# A nanobody interface on a Ferrovum Trp-rich protein

The site on this target, a TIGR02450 family Trp-rich protein from an unclassified Ferrovum, posed a problem of mixed chemistry. A tryptophan and several aliphatic side chains lay among histidines, lysines, an arginine and a glutamate, so a binder had to cover nonpolar surface without stranding the polar groups beside it. All structures and binding outcomes described here were computed, and none was measured.

Target sequence: MANNINSKKLLLSKWTAVYPTNKEKHHMVIQVIYIDKDHLIPDKIVMEALINHRQWQMDWQELKNTDNWLPGWR

Starting nanobody: QVQLQESGGGLVQPGGSLRLSCAASGSIFIILAMGWYRQAPGKQREQVATIINGRYIKYADSVKGRFTISRDNAKNTVYLQMNSLKPEDTAVYYCNAEVVTPGGDFVDSWGQGTQVTVSS

Folding the sequences together gives this model.
């Protein structure tokens, strides 16, 4: 099963980790990195964990995996 | 066990200004976001302005340039400065806070609402 993601609403989208580590449960996409100059095709995102402000880059499509990510804060 | 107290609504003429306040209290470990939504009669509740993590701000397109949201972190209080008010801004304005409690629970809390009326 996969999360249905509108890539145009990816920036500032809210996410909950299903299996949080280091108390990092609630997250937000703070940047979208695109393949192309016109910013039409997303590639990577910068995620921020809200509890500690830790940021990292990941493939945006990893958010589709419902084993790891729930849309919204819960 | 998270309480939101709104104030500052009222009646104002077009072009006027109001300042809304909302203070959060209760079982709060971290506030993930605070902000304002509004609902006019016969319409769905819509997002107006939100501060996320005390850093990231979102505005509805219809209020950009006229409304300013700010937060006093020491008081867990959010403010909405509403300038250049239009009749279309008439609505009940609701404060919202998305909170993690000390027990680790997520709480999506709402105020009772304050009426804003913009009329001649």
């Amino acid at each position: 099963m996969a999360n249905n993601i509108n890539s145009k609403k990816l920036l500032l989208s809210k996410w909950t980790a299903v299996y949080p580590t280091n108390k990092e449960k609630h997250h937000m996409v703070i940047q979208v990195i695109y393949i192309d100059k016109d910013h039409l095709i997303p590639d990577k995102i910068v995620m921020e964990a809200l509890i500690n402000h830790r940021q990292w880059q990941m493939d945006w499509q990893e958010l589709k995996n419902t084993d790891n990510w729930l849309p919204g804060w819960r | 066990q998270v309480q939101l107290q709104e104030s500052g609504g009222g009646l104002v003429q077009p072009g006027g200004s109001l300042r809304l306040s909302c203070a959060a209290s209760g079982s709060i470990f971290i506030i993930l976001a605070m902000g304002w939504y509004r609902q006019a009669p016969g319409k769905q509740r819509e997002q107006v302005a939100t501060i996320i993590n005390g850093r990231y701000i979102k505005y509805a397109d219809s209020v950009k340039g006229r409304f300013t949201i700010s937060r006093d972190n020491a008081k867990n209080t959010v403010y909405l400065q509403m300038n250049s008010l239009k009749p279309e801004d008439t609505a009940v304005y609701y404060c919202n806070a998305e909170v993690v409690t000390p027990g680790g629970d997520f709480v999506d809390s709402w105020g009772q609402g304050t009426q804003v009326t913009v009329s001649s």

Residues are numbered sequentially along each chain, without an antibody numbering scheme. Every swap was made in the nanobody, and each trial was built on and compared with the baseline, the top-ranked design at that point.

In the starting model, the nanobody's Leu32 and Ala33 (CDR1), Ile52 (CDR2), and Glu98 and Phe106 (CDR3) surrounded target Trp73. Its Asn53, Arg55 and Tyr56 made polar contacts with target Glu48, while Glu98 formed a salt bridge with target Lys14.

## The glutamate edge and the tryptophan patch

In trial 1, Asn53Val+Tyr56Phe ranked far worse than the starting design. In CDR2, Asn53 had hydrogen-bonded to target Glu48 and His53, and Tyr56 to Glu48. Neither new side chain could donate such bonds, which may have left the carboxylate poorly satisfied, although the variant could not be placed reliably enough to check.

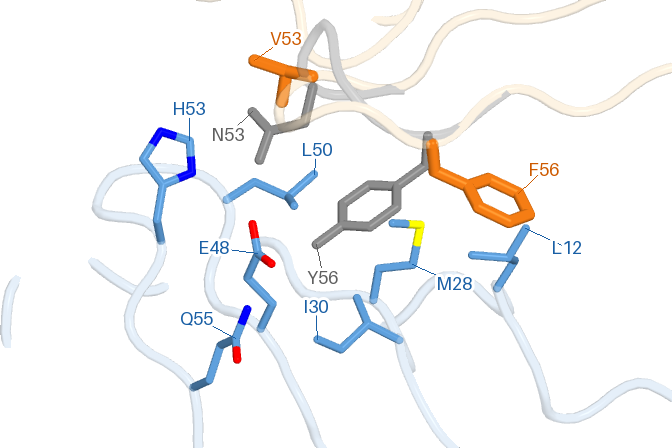
Asn53Val+Tyr56Phe overlaid on the earlier pose near target Met28, Glu48 and His53, with old side chains gray, new ones orange and target residues blue. In every panel, a dashed line is a polar contact in that particular model; the discussion ignores those that don't recur across predictions.

Trial 2, Leu32Phe+Phe106Tyr, was predicted to weaken binding greatly. Leu32 had nestled among target His26, Leu50 and Trp73, and Phe106 had rested against Trp73 and Arg74. Both swaps added bulk around the same tryptophan, so crowding was plausible, but no dependable pose emerged.

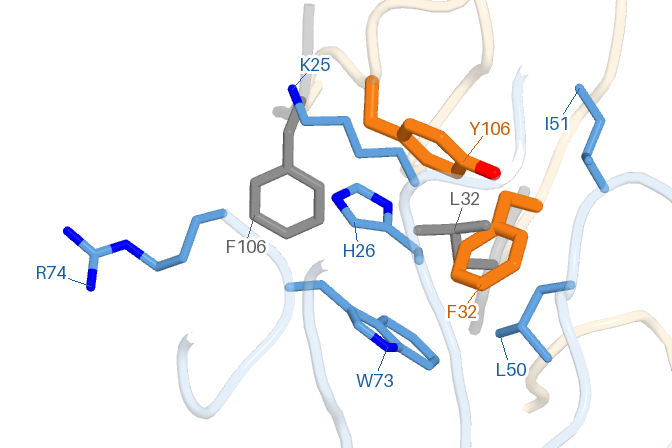
Leu32Phe+Phe106Tyr with target His26, Leu50, Trp73 and Arg74.

With Asn53Ser+Phe106Tyr in trial 3, predicted affinity was higher, and both swaps entered the baseline. Ser53 kept a hydrogen bond to target His53 but gave up asparagine's contacts with Glu48 and Leu50. Tyr106 met target Trp73 and Arg74 as phenylalanine had. The contacts did not explain the gain, but this tolerance of tyrosine suggested that Leu32Phe had been the liability in trial 2.

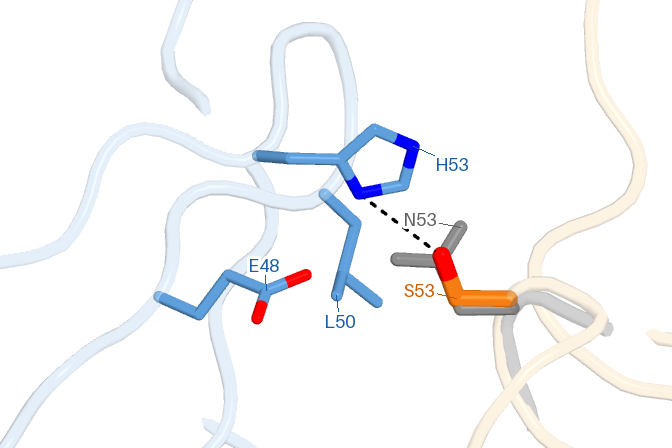
Asn53Ser beside target Glu48, Leu50 and His53.

## Around target Leu50 and Ile51

Ile30Phe+Ile52Val ranked better in trial 4, and the pair was carried forward. In CDR1, the nanobody's Ile30 had reached only target Ile51, whereas Phe30 also covered Leu50. Val52 retained isoleucine's contacts with target Met28 and Trp73 and added Leu50. Fuller burial of that leucine was a likely benefit, though neither swap could be credited separately.

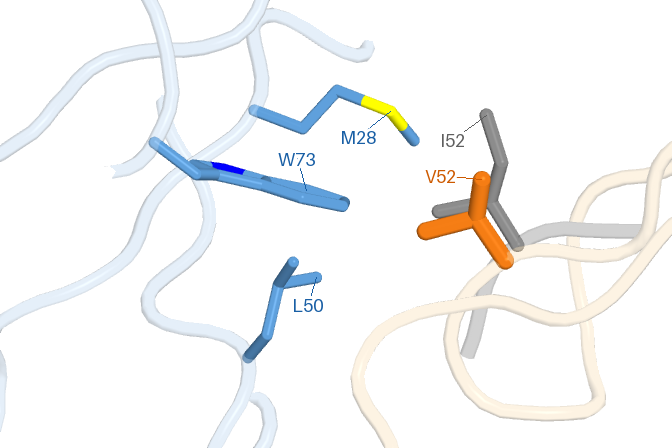
Ile52Val among target Met28, Leu50 and Trp73.

Predicted affinity was far lower for Ser53Tyr+Tyr106Phe in trial 5. Ser53 by now only grazed target Glu48, Leu50 and His53, and a ring may not have fitted there. Phenylalanine at 106 had already been accommodated against target Trp73 and Arg74, making Tyr53 the stronger suspect. The binding mode remained unresolved.

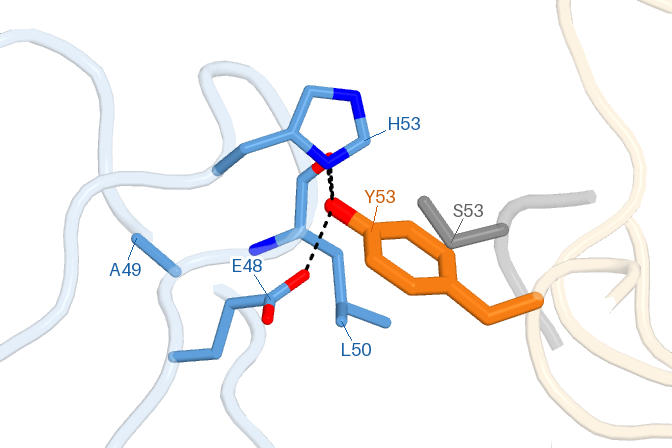
Ser53Tyr near target Glu48, Ala49, Leu50 and His53.

Trial 6 introduced Phe30Met+Val52Thr, which ranked far worse. It replaced the ring over target Leu50 and Ile51 with a flexible chain and put a hydroxyl where valine had met Met28, Leu50 and Trp73. Threonine resembles valine in shape but costs more to bury, a possible explanation that the uncertain model could not confirm.

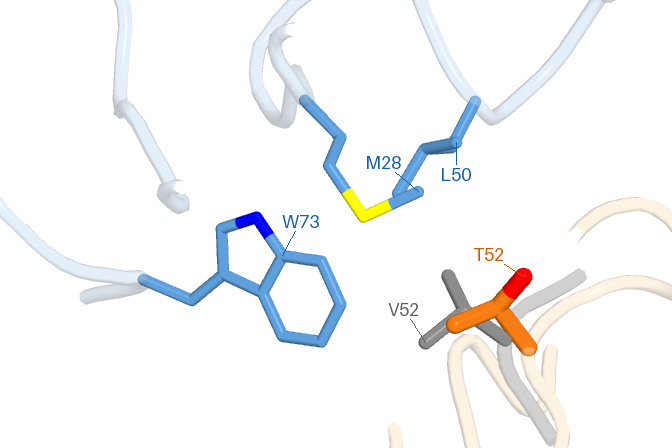
Val52Thr superimposed on the earlier pose, with target Met28, Leu50 and Trp73.

Phe30Asn+Tyr106Val, in trial 7, was predicted to weaken binding. Asn30 made no lasting contact, and target Leu50 and Ile51 also lost their contacts with the nanobody's Leu32 and Phe29, respectively. Val106 touched target His26 and Trp73 but left Arg74. Additions elsewhere, including a salt bridge from CDR3 Asp105 to target Lys25, apparently did not repay the lost packing.

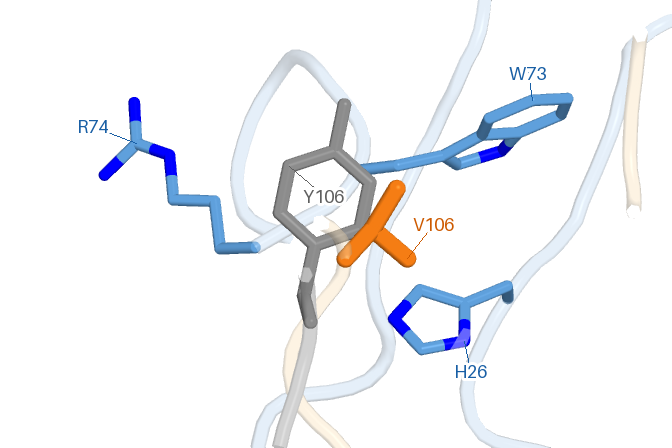
Tyr106Val with target His26, Trp73 and Arg74.

In trial 8, Phe30Ser+Val52Ile+Ser53Gly ranked worse than the baseline. Ser30 lost hold of target Leu50 and Ile51, while Ile52 kept Met28 and Trp73 but no longer met Leu50. Gly53, like serine, was only marginally engaged. Uncovering the target's aliphatic patch was the likeliest cost.

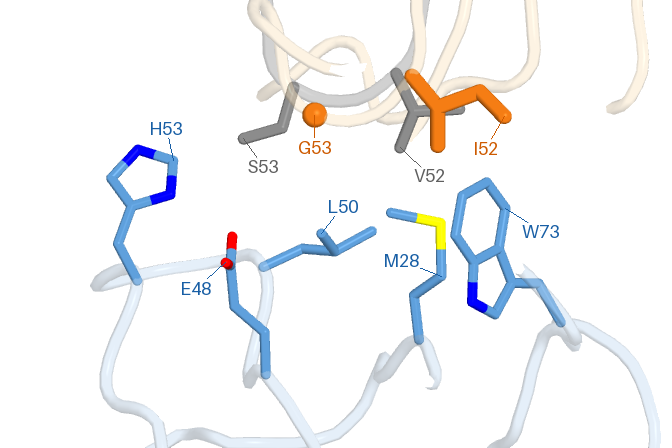
Val52Ile+Ser53Gly beside target Met28, Glu48, Leu50, His53 and Trp73.

## CDR3 and the basic rim

Trial 9, Gly104Glu+Tyr106Asn, gave a far lower predicted affinity. Gly104 had brushed target Lys25, and glutamate merely brushed Lys23 as well, without forming a salt bridge. Asn106 hydrogen-bonded to target His26 and the Arg74 backbone and still lay against Arg74, but it lost Trp73. These polar contacts seemed a poor exchange for an aromatic ring, although replacing the flexible glycine may also have mattered.

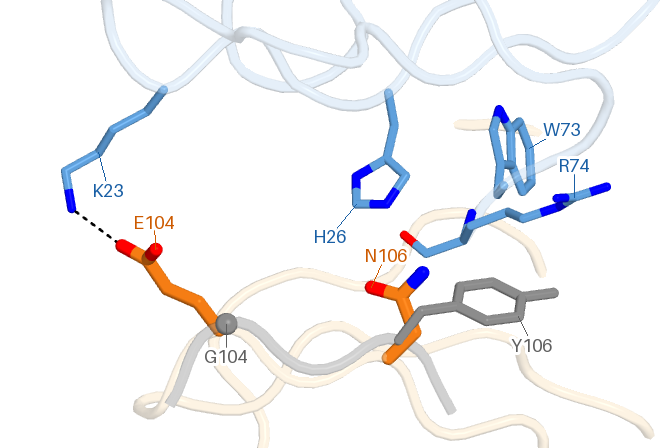
Gly104Glu+Tyr106Asn near target Lys23, His26, Trp73 and Arg74.

Ser53Gly+Tyr106Trp ranked worse in trial 10. Trp106 met the same target residues as tyrosine, Trp73 and Arg74, so the larger ring gained no new partner. Gly53 kept faint contact with target Leu50 and His53 but not Glu48. Such small differences offered no clear explanation.

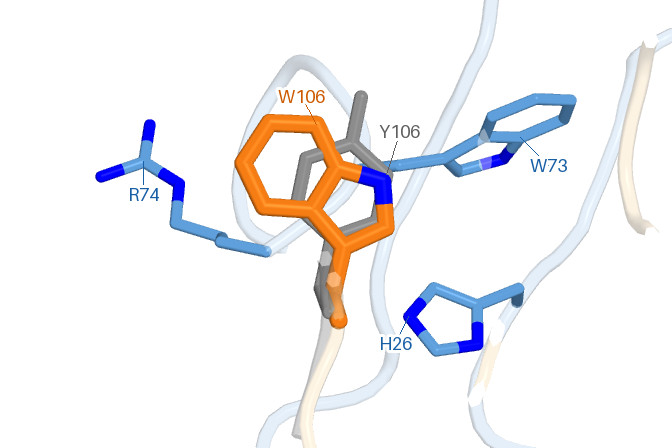
Tyr106Trp with target His26, Trp73 and Arg74.

In trial 11, Phe29Tyr+Lys58Val+Pro102Asp was predicted to strengthen binding, and all three swaps joined the baseline. In CDR1, Tyr29 preserved the ring's contact with target Ile51 and added a hydrogen bond to Lys23. Val58 in CDR2 skimmed target Leu12, which lysine had by then left, and CDR3 position 102 made no stable contact before or after. The hydrogen bond was the most visible gain, but the net loss of positive charge might also have suited this basic site.

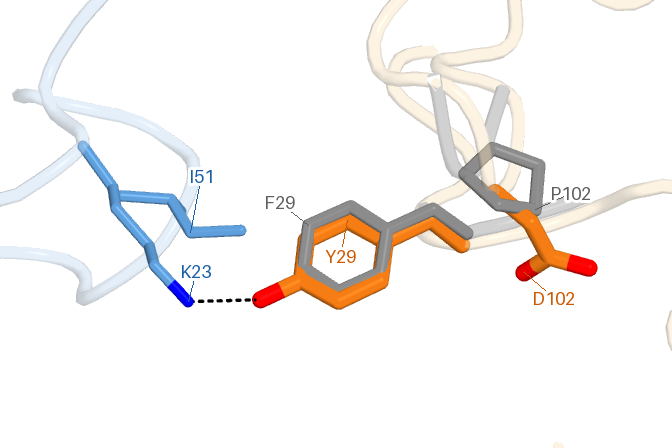
Phe29Tyr+Pro102Asp with target Lys23 and Ile51.

Predicted affinity was far lower after Phe30Asn+Arg55Tyr+Glu98Leu in trial 12. The swaps removed the ring covering target Leu50 and Ile51, the arginine now lying against target His53, and the carboxylate paired with target Lys14. Leucine could not replace that salt bridge, but with three changes and no trustworthy pose, the cost could not be apportioned.

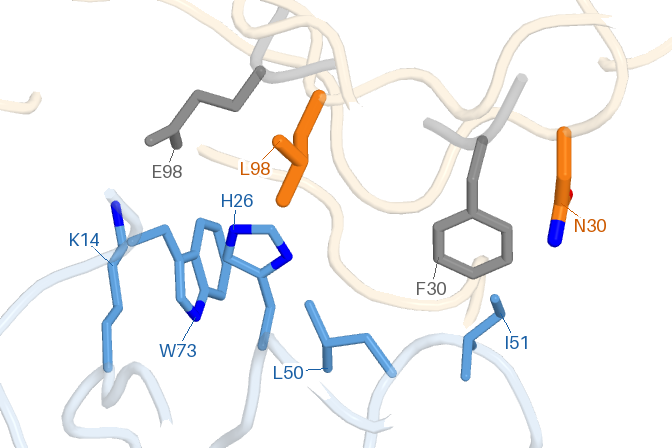
Phe30Asn+Glu98Leu near target Lys14, His26, Leu50, Ile51 and Trp73.

Trial 13, Tyr29Glu+Tyr106Trp, ranked worse. Glu29 only grazed target Lys23, giving up both tyrosine's hydrogen bond and its contact with Ile51. Trp106 again kept target Trp73 and Arg74 without adding a partner. A complementary charge near the lysine appeared less useful than a ring that positioned a hydroxyl beside it.

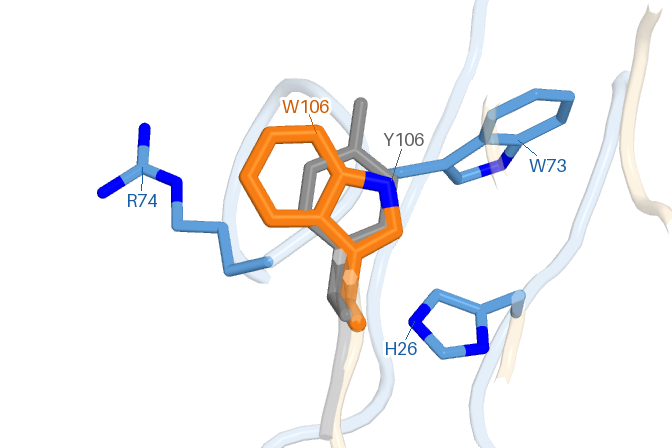
Tyr106Trp beside target His26, Trp73 and Arg74.

## Where CDR1 and CDR2 meet the target

Phe30Gly+Leu32Tyr was predicted to weaken binding sharply in trial 14. Gly30 abandoned target Leu50 and Ile51. Tyr32 kept leucine's three partners and gained a hydrogen bond to target His26, and Ser53 gained one to target Glu48. However, the nanobody's Ala33 and Val52 both lost target Trp73, and Val52 also lost Leu50. The larger residue at 32 may have wedged its neighbors away.

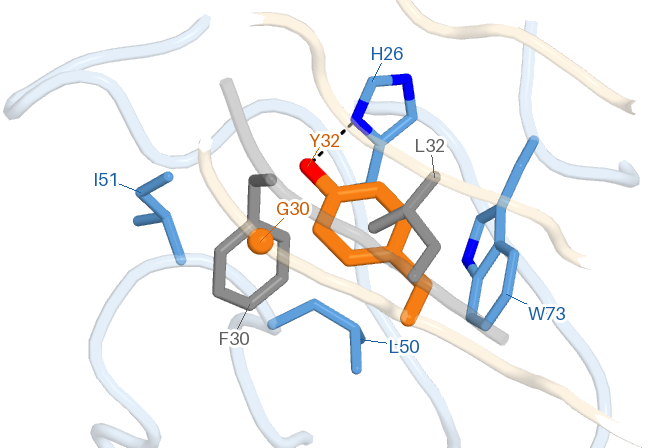
Phe30Gly+Leu32Tyr with target His26, Leu50, Ile51 and Trp73.

For trial 15, Tyr29Glu+Ser53Met+Arg55Asp, predicted affinity was lower. Glu29 lost target Lys23 and Ile51, and Asp55 lost target His53. Met53 settled against target Leu50, but Phe30 no longer did, suggesting competition for the same surface. An aspartate in this part of CDR2 may also have been repelled by target Glu48.

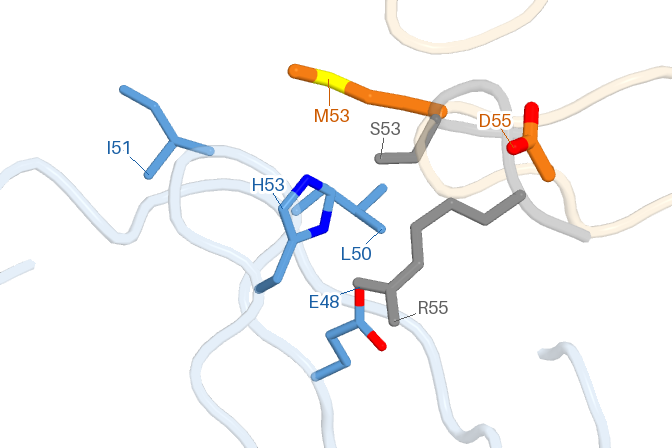
Ser53Met+Arg55Asp near target Glu48, Leu50, Ile51 and His53.

In trial 16, Leu32Phe+Ser53Gln+Tyr106Arg ranked far worse. It enlarged two residues bordering target Leu50 and replaced the ring beside target Trp73 and Arg74 with a positive charge. Crowding and repulsion were both reasonable inferences, although the complex was too uncertain to show either.

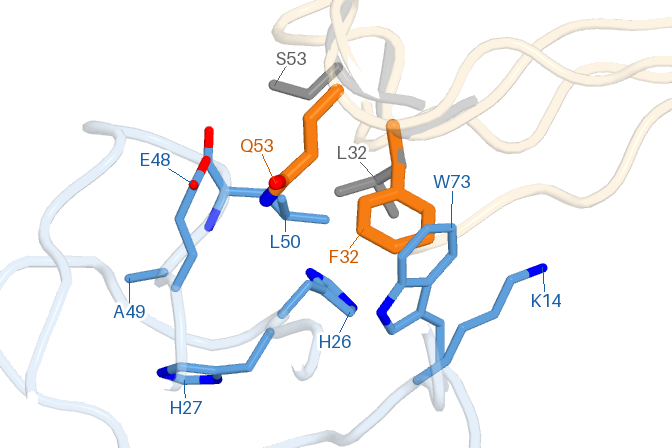
Leu32Phe+Ser53Gln laid over the earlier pose, with target His26, Glu48, Leu50 and Trp73.

Ser53Arg+Tyr56Glu+Tyr106Thr, in trial 17, had a much lower predicted affinity. Tyr56 had lain against target Met28, Ile30 and Glu48 while hydrogen-bonding to Glu48 and Gln55, so glutamate there risked setting one acid against another. Position 106 also lost its ring, and 53 became much larger. No credible placement was obtained to separate these effects.

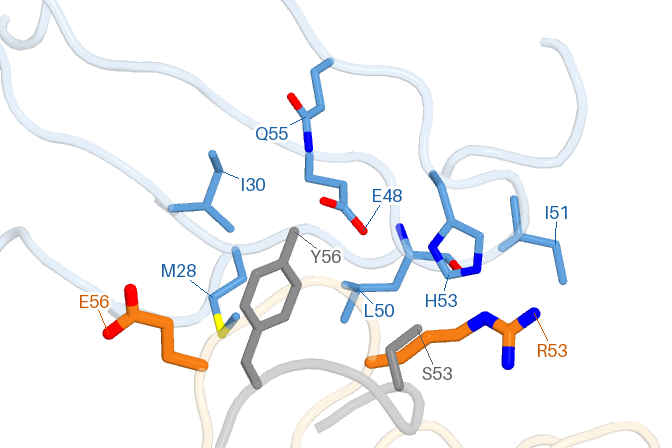
Ser53Arg+Tyr56Glu overlaid on the earlier pose near target Met28, Ile30, Glu48, His53 and Gln55.

Trial 18, Phe30Ile+Ser53Asn, restored two starting residues and ranked worse. Asn53 recovered its hydrogen bonds to target Glu48 and His53 and its contact with Leu50. The nanobody's Ile30, however, only skimmed target Leu50 and Ile51, and Val52 lost Leu50. Nonpolar coverage seemed to outweigh the regained hydrogen bonds.

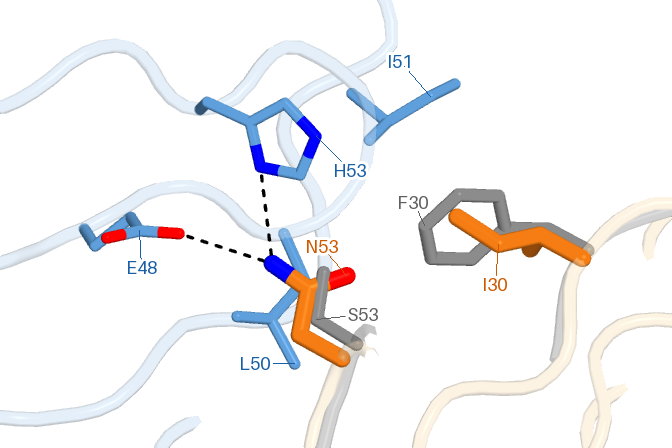
Phe30Ile+Ser53Asn with target Glu48, Leu50, Ile51 and His53.

## The assembled interface

The best design overall came from trial 11 and carried Phe29Tyr+Ile30Phe+Ile52Val+Asn53Ser+Lys58Val+Pro102Asp+Phe106Tyr. It ranked far better than the starting nanobody, and its interface was modelled with confidence.

Final nanobody: QVQLQESGGGLVQPGGSLRLSCAASGSIYFILAMGWYRQAPGKQREQVATIVSGRYIVYADSVKGRFTISRDNAKNTVYLQMNSLKPEDTAVYYCNAEVVTDGGDYVDSWGQGTQVTVSS

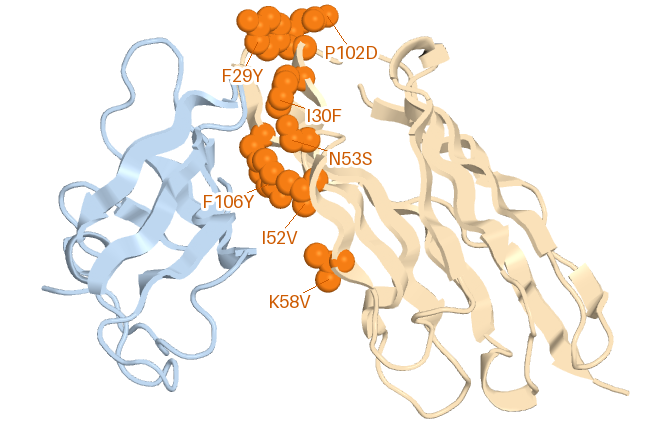
The whole final complex, with the target pale blue, the nanobody pale orange and side chains that differ from the start as orange spheres.

The predictions favored close nonpolar coverage of target Trp73, Leu50 and Ile51, edged by polar contacts. In the nanobody, that meant phenylalanine at 30 over the two aliphatic residues, with compact Leu32, Ala33 and Val52 around the tryptophan. Tyrosines suited the boundary: Tyr29 joined target Ile51 to Lys23, Tyr56 covered target Met28 and Ile30 while bonding to Glu48 and Gln55, and Tyr106 lay against target Trp73 and Arg74. The favored design also kept Glu98 opposite target Lys14, Arg55 against target His53, and a small serine at 53.

Because swaps always came in groups, each preference remained an inference. The predictions argued against rings at 32, bulky residues at 53, acids at 29, 55 or 56, and replacing the rings at 30 or 106. Above all, they disfavored gaining a hydrogen bond or salt bridge at the expense of packing on the target's nonpolar center.